A Minibinder Against a Crossiella RimJ/RimL Family N-Acetyltransferase

The binder covers a largely hydrophobic patch of strands, bordered by proline-rich loops, on a RimJ/RimL family protein N-acetyltransferase from Crossiella.

Target sequence: MVATLLRTRRLVLRPLELADVPRLAEVFADPETSRWLGRDLSRPEVVREWAEERTSASYPEGMGYLTFLLDGVVIGYGHLRPSHELPAPAVEIGWSIGRAHWGLGLAGEAARALLEHGFEGLGLPAVWALVRPENEPSLRLAGRLGFVEVASGVHYGAEHRVFVRLGETTPRVGALPRR

Starting design, a helical minibinder of 64 residues: MDKEFFERLDKLIDQLEKTSGPDVEPYIEEFKIILQLMSKDDPEAKEIFEEFKELLKEMAEENE

Modelled complex:
């Protein structure tokens, strides 16, 4: 089985590895970069714990956490994995890129690759995003990616706006058993 | 409320009525989540959810 590897115009997205921890710790040492994350990744020991949990976890095939690389340099991470807050089978997308790389369209580029993978590669009927209300860049990006807000509420210990994006296709008649 | 999204969701539910089998179940579960969340504060979503629940009931009866 080949590990999930996604390529975009500028990025490589590949499975998170423990070897990424030193570079991710540098990326998230900036409090603005780590501000909205559910774990305090500005602390290096937390980054290692966080990575150990996610690299040892069992995710459905093609899902999990991916490290984002720009010209071989770790700039952040993202995920496409079963939601911890919404009922199965909801799949949650997330992204976080270091502040040094903001304003370059890189988060959008990574998120589009994750969505394409989810819809085209995995056949997901929907993908979900939970975004802190104060995280305006991510709210704007969710809108540009075609997400629609459907609710809000306390998730991961804080208020979140709940977004969904439906796949472009429904089950096709020829793709399902005929009656 | 995003009217375009509701129109798309309603169209998808109609297509679901014409389809059956194991591949449709993930779509059913996703639509349940969407409609449950939206129904809290949106009367149009609540109406669609009631129609969807009735569809699911009919599908379950056909499989008895």
């Amino acid at each position: 089985m080949v590990a999930t590897l996604l390529r975009t115009r500028r990025l490589v997205l590949r499975p998170l590895e423990l070897a990424d921890v030193p570079r991710l710790a540098e990326v998230f040492a900036d409090p603005e970069t780590s501000r909205w994350l559910g774990r305090d990744l500005s602390r290096p020991e937390v980054v290692r714990e966080w990575a150990e949990e996610r690299t040892s976890a069992s995710y459905p095939e093609g899902m999990g956490y991916l490290t984002f690389l720009l010209d071989g340099v770790v700039i952040g991470y993202g995920h496409l994995r079963p939601s911890h807050e919404l009922p199965a089978p909801a799949v949650e997308i997330g992204w976080s890129i270091g502040r040094a790389h903001w304003g370059l369209g890189l988060a959008g580029e990574a998120a589009r690759a994750l969505l394409e993978h989810g819809f085209e590669g995995l056949g997901l009927p929907a993908v979900w995003a939970l975004v802190r209300p104060e995280n305006e860049p991510s709210l704007r990006l969710a809108g540009r990616l075609g997400f629609v807000e459907v609710a809000s509420g306390v998730h991961y210990g804080a208020e979140h706006r709940v977004f969904v994006r439906l796949g472009e296709t429904t089950p096709r008649v020829g793709a399902l058993p005929r009656r | 409320m995003d009217k375009e999204f509701f129109e798309r969701l309603d169209k998808l539910i109609d297509q679901l009525e014409k389809t059956s089998g194991p591949d449709v179940e993930p779509y059913i579960e996703e639509f349940k989540i969407i409609l449950q969340l939206m129904s809290k504060d949106d009367p149009e979503a609540k109406e669609i959810f009631e129609e969807f629940k009735e569809l699911l009931k009919e599908m379950a009866e056909e499989n008895e």

The target's strands present Trp128, Val148, Val150, Val164 and Leu166, and its loops add Pro89, Pro125 and Pro171. The binder lays its first two helices across them. All structures and binding changes described here are computed predictions, not measurements. Each design is compared with the parent sequence, the best so far, and mutated residues always belong to the binder.

1. Asp42 to Asn alters a loop residue with no lasting target contact. Predicted binding goes up, and the mutation is carried forward. Asn42 is equally detached, so contacts do not explain the gain.

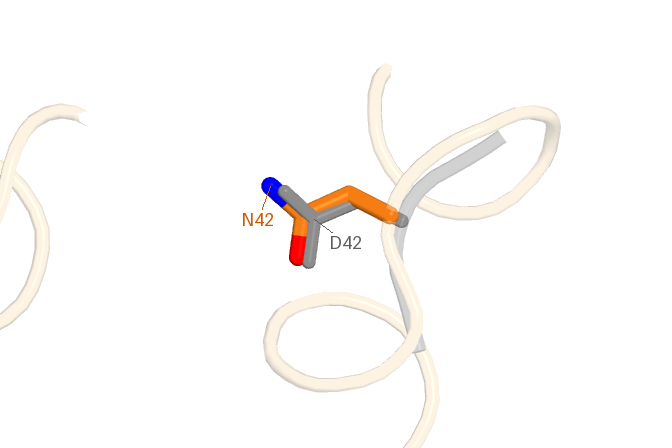
Asp42 to Asn, with the old side chain gray and the new one orange; target residues, blue in close-ups, are too distant to appear. The close-ups each come from a single predicted structure, whose polar contacts are dashed; the discussion ignores those that don't recur across predictions.

2. Glu30 to Leu replaces a second-helix residue that rests against target Pro89, Pro125 and Ala126 and hydrogen-bonds to Trp128. The binder shows a large predicted loss in affinity relative to the parent sequence. It sits differently, and Leu30 makes no stable contact, plausibly because leucine cannot accept a hydrogen bond from the indole.

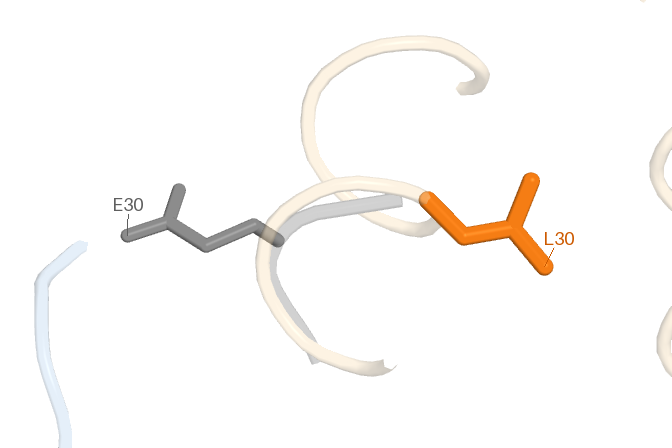
Glu30 to Leu, with the binders superimposed and no target residue near enough to draw.

3. Thr19 to Asn, Tyr27 to Trp and Glu30 to Ala come together. Loop residue Thr19 grazes target Pro171, and Glu30 bonds to target Trp128. Tyr27, on the second helix, meets target Pro125, Thr170, Pro171 and Leu176 and hydrogen-bonds to the Gly123 backbone. This binder is expected to stick far worse than the parent sequence. It cannot be placed reliably. Losing Glu30 is a likely cause, although no mutation is isolated.

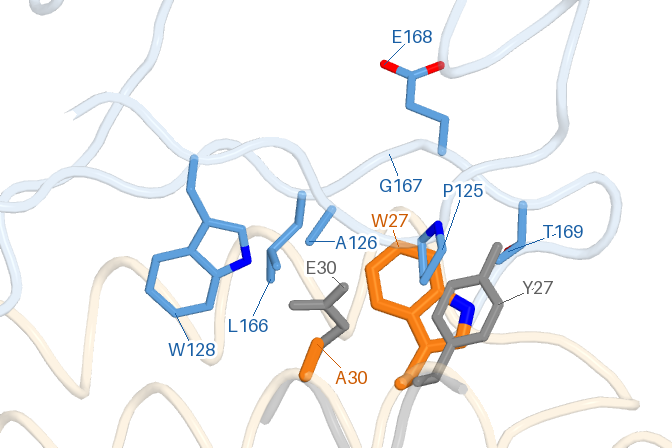
Tyr27 to Trp and Glu30 to Ala, near target Pro125, Ala126 and Trp128.

4. Asp23 to Gln changes a loop residue that hydrogen-bonds to the backbone of target Gly174. The design is predicted to bind about as before and is not adopted. Gln23 loses that bond, while binder Gln15 gains one to target Thr170, so the original bond may be dispensable or compensated.

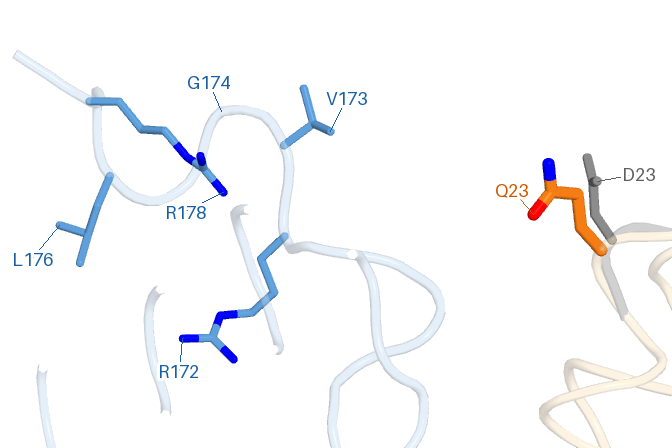
Asp23 to Gln, near target Arg172, Val173 and Gly174.

5. Arg8 to Glu accompanies Ile34 to Ala and Leu37 to Ala. On the first helix, Arg8 hydrogen-bonds to the target backbone at Leu166 and Gly167 and forms a salt bridge with Glu168. On the second, Ile34 and Leu37 cover target Trp128 and touch Val164 and Ala151, respectively. The computed verdict on binding is strongly unfavorable. No dependable arrangement emerges, and both charge reversal and lost hydrophobic bulk could contribute.

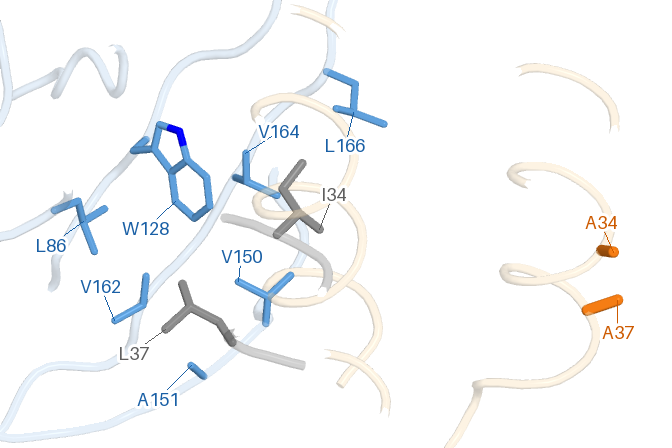
Ile34 to Ala and Leu37 to Ala, overlaid on the parent pose near target Trp128, Ala151 and Val164.

6. Asp23 to Ala, Tyr27 to Trp and Glu30 to Ala replace the hydrogen-bond partners of target Gly174, Gly123 and Trp128, respectively. Predicted binding is sharply down. The binder's position is uncertain, and although the effects cannot be separated, the result again fits a need for Glu30.

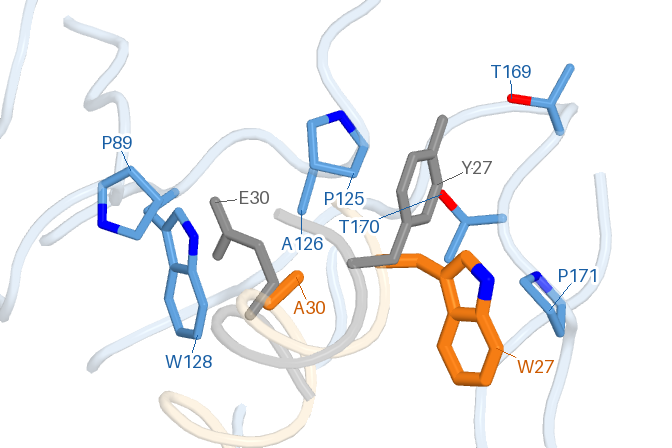
Tyr27 to Trp and Glu30 to Ala, near target Pro89, Pro125, Trp128 and Pro171.

7. Leu37 to Asn alters only the residue lying against target Trp128 and Ala151. Modelled binding falls steeply. No convincing complex forms. Asparagine is close to leucine in size but polar, which suggests that this patch needs hydrophobic cover.

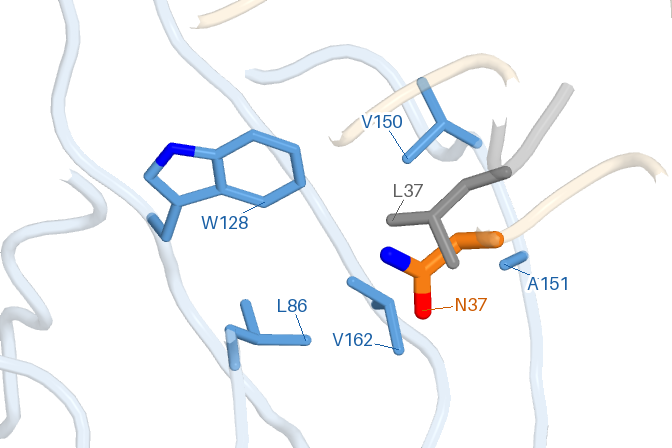
Leu37 to Asn, near target Trp128, Val150 and Ala151.

8. Thr19 to His enlarges the loop residue that brushes target Pro171. After this mutation, the binder is expected to lose affinity relative to the parent sequence. His19 only skims target Gly167 and Thr169 through Pro171. The binder shifts, bringing its Arg8, Lys11 and Leu12 onto target Val148, while its Phe5 leaves target Val148, Val150 and Val164. The new packing apparently fails to replace the old.

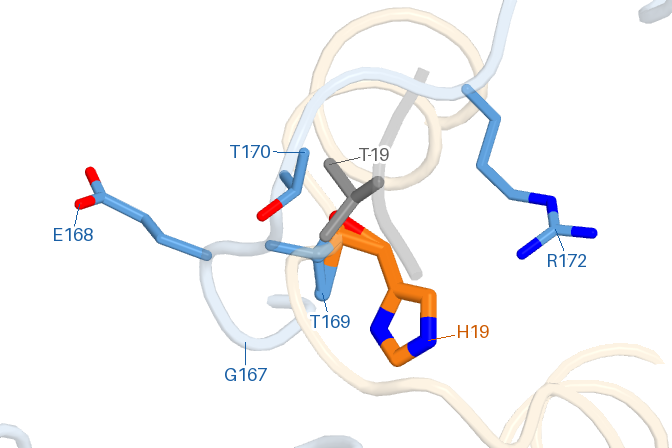
Thr19 to His, with the binders superimposed near target Gly167, Thr169 and Thr170.

9. Phe5 to Leu, Tyr27 to Trp and Glu62 to Arg span all three helices. Phe5 contacts target Val148, Val150, Val164 and Leu166, Tyr27 lies against target Pro125 and Pro171, and Glu62 has no steady partner on the target. The binder bearing these mutations is predicted to stick better than the parent sequence, and all three are kept. Leu5 retains target Val148 and Leu166. Trp27 meets target Pro125, Thr169, Thr170 and Pro171 but lacks the Gly123 bond, and Arg62 stays free. Binder Met1 and Phe31 reach target Val148 and Leu166, respectively, while binder Arg8 loses its salt bridge. A broad indole may suit the prolines, but no single mutation can be credited.

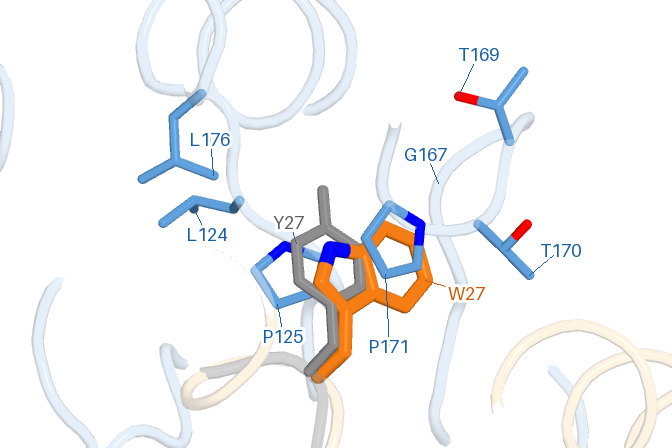
Tyr27 to Trp, near target Pro125, Thr169, Thr170 and Pro171.

10. Lys11 to His and Gln15 to Trp, on the first helix, join Ile34 to Val. Lys11 has no stable target contact, Gln15 lightly touches target Thr170 and Pro171, and Ile34 rests on target Trp128 and Val164. The design is predicted to bind far less readily. His11 remains detached, Trp15 meets target Pro171 and Leu176, and Val34 keeps the same partners. However, binder Trp27 loses target Thr169, and binder Phe31 loses target Leu166. Crowding by Trp15 or looser packing by Val34 could be responsible.

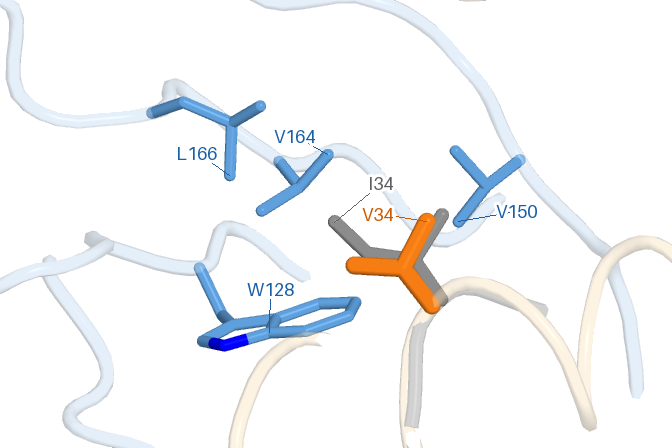
Ile34 to Val, near target Trp128, Val150, Val164 and Leu166.

11. Leu9 to Ala shortens a first-helix residue with no persistent target contact. The predicted effect on binding is highly unfavorable. Ala9 also makes no contact, but the binder moves: its Met1 and Leu5 leave target Val148, and its Arg8 no longer rests on target Leu166. Leu9 probably supports the helix from within the binder.

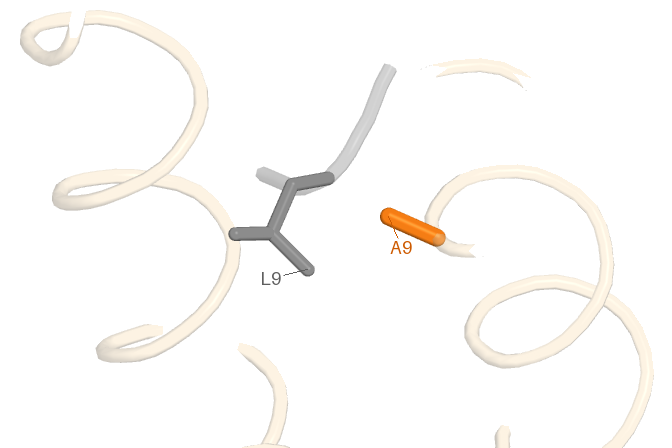
Leu9 to Ala, with the binders superimposed and no target residue near enough to draw.

12. Leu12 to Val changes a first-helix residue touching target Pro171. Computed binding is far down. The binder finds no well-defined position, perhaps because the shorter, beta-branched valine both reaches less far and suits a helix less well.

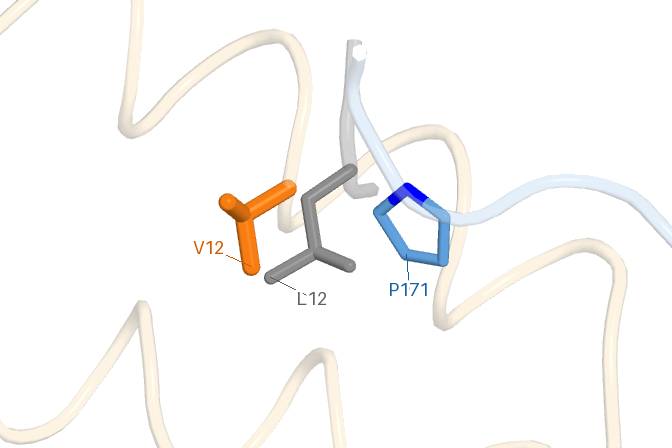
Leu12 to Val, overlaid on the parent pose near target Pro171.

13. Pro26 to Leu replaces a residue early in the second helix that sits against target Pro125. Predicted binding drops greatly. Leu26 adds contact with target Pro89, and binder Leu12 and Gln15 reach target Thr170. Yet the binder shifts, taking its Phe31 off target Leu166 and bringing its Arg8 near target Arg165. Lost packing and charge repulsion may outweigh the additions.

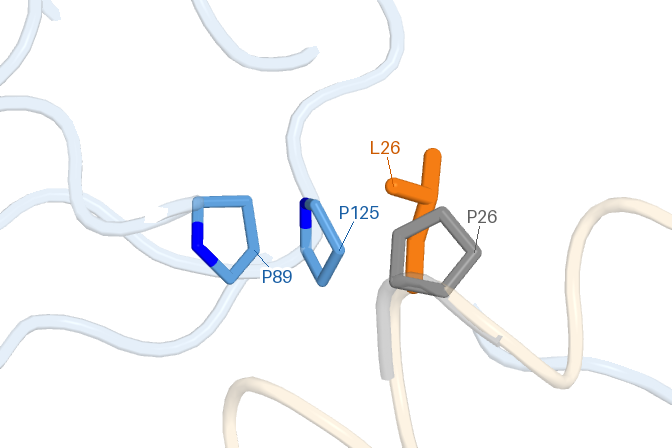
Pro26 to Leu, near target Pro89 and Pro125.

14. Leu12 to Met revisits the contact with target Pro171. The binder shows a modelled loss in affinity, milder than with valine. Met12 still touches Pro171, and binder Gln15 gains a hydrogen bond to that residue's backbone. These contacts do not explain the loss, though leucine's shape may simply fit best.

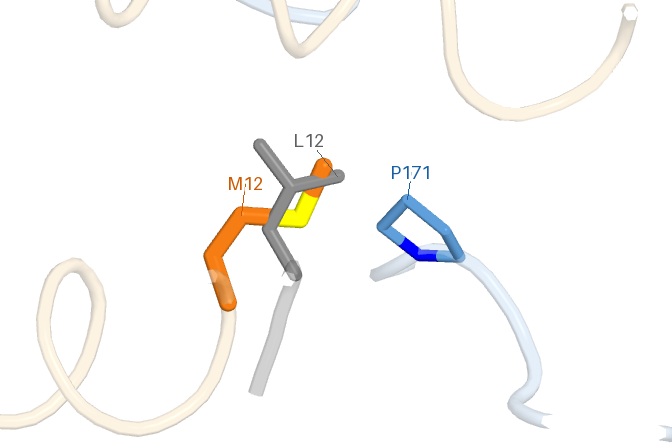
Leu12 to Met, near target Pro171.

15. Trp27 to Thr replaces the ring spanning target Pro125, Thr169, Thr170 and Pro171. This binder is expected to hold far more weakly than the parent sequence. Its placement is unresolved, probably because threonine cannot cover the surface that tyrosine or tryptophan does.

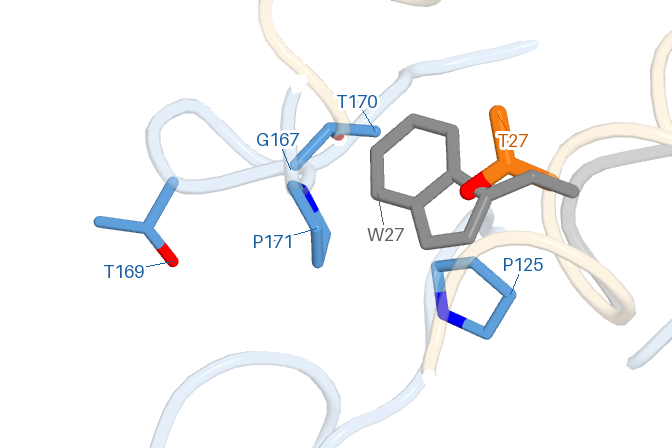
Trp27 to Thr, near target Pro125, Thr169, Thr170 and Pro171.

16. Asp2 to Gln changes a residue at the start of the first helix with no steady target contact. The binder is now predicted to bind more readily, and the mutation is kept. Gln2 hydrogen-bonds to the backbone of target Glu149, binder Leu5 reaches target Val164, and binder Gln15 bonds to the backbone of target Pro171. A longer, neutral amide plausibly approaches the acidic Glu149 more easily than aspartate does.

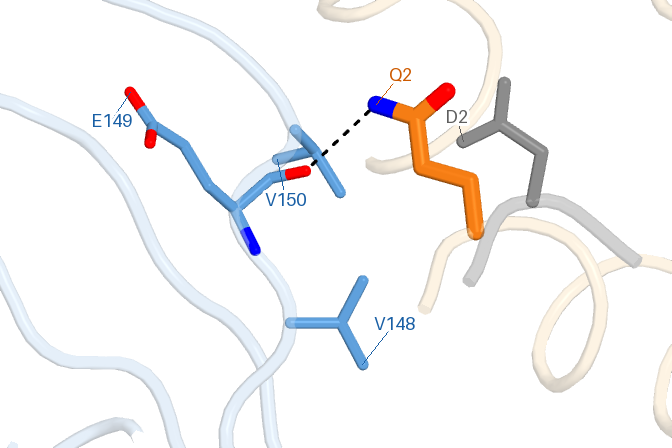
Asp2 to Gln, near target Val148, Glu149 and Val150.

Design 16 is the best overall, combining Asp2 to Gln, Phe5 to Leu, Tyr27 to Trp, Asp42 to Asn and Glu62 to Arg. Its interface is modelled with confidence, and its predicted binding is far better than that of the starting design.

Final sequence: MQKELFERLDKLIDQLEKTSGPDVEPWIEEFKIILQLMSKDNPEAKEIFEEFKELLKEMAERNE

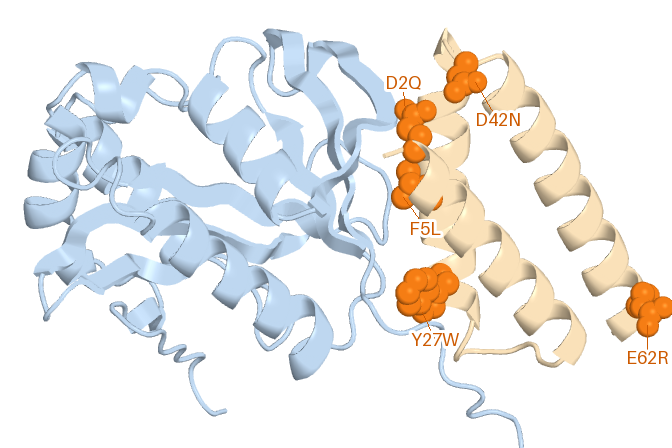
The final complex, with the target pale blue, the binder pale orange and side chains that differ from the start as orange spheres.

The predictions favor a second helix with a large aromatic residue at position 27 against target Pro125 and Pro171, a glutamate at 30 to hydrogen-bond with target Trp128, and a hydrophobic leucine at 37 beside that same ring. Binder Phe31, Ile33, Ile34 and Met38 extend the nonpolar cover, although none is tested alone. On the first helix, the favored design places Leu5 on the target's valines and uses Gln2, Arg8 and Gln15 to bond to the target backbone. The predictions also favor neutral Asn42 and keeping the binder's Leu9, Leu12 and Pro26, which may hold the helices in place. They argue against shrinking the aromatic residue, removing the glutamate, making position 37 polar, or adding bulk at the rim that displaces existing packing.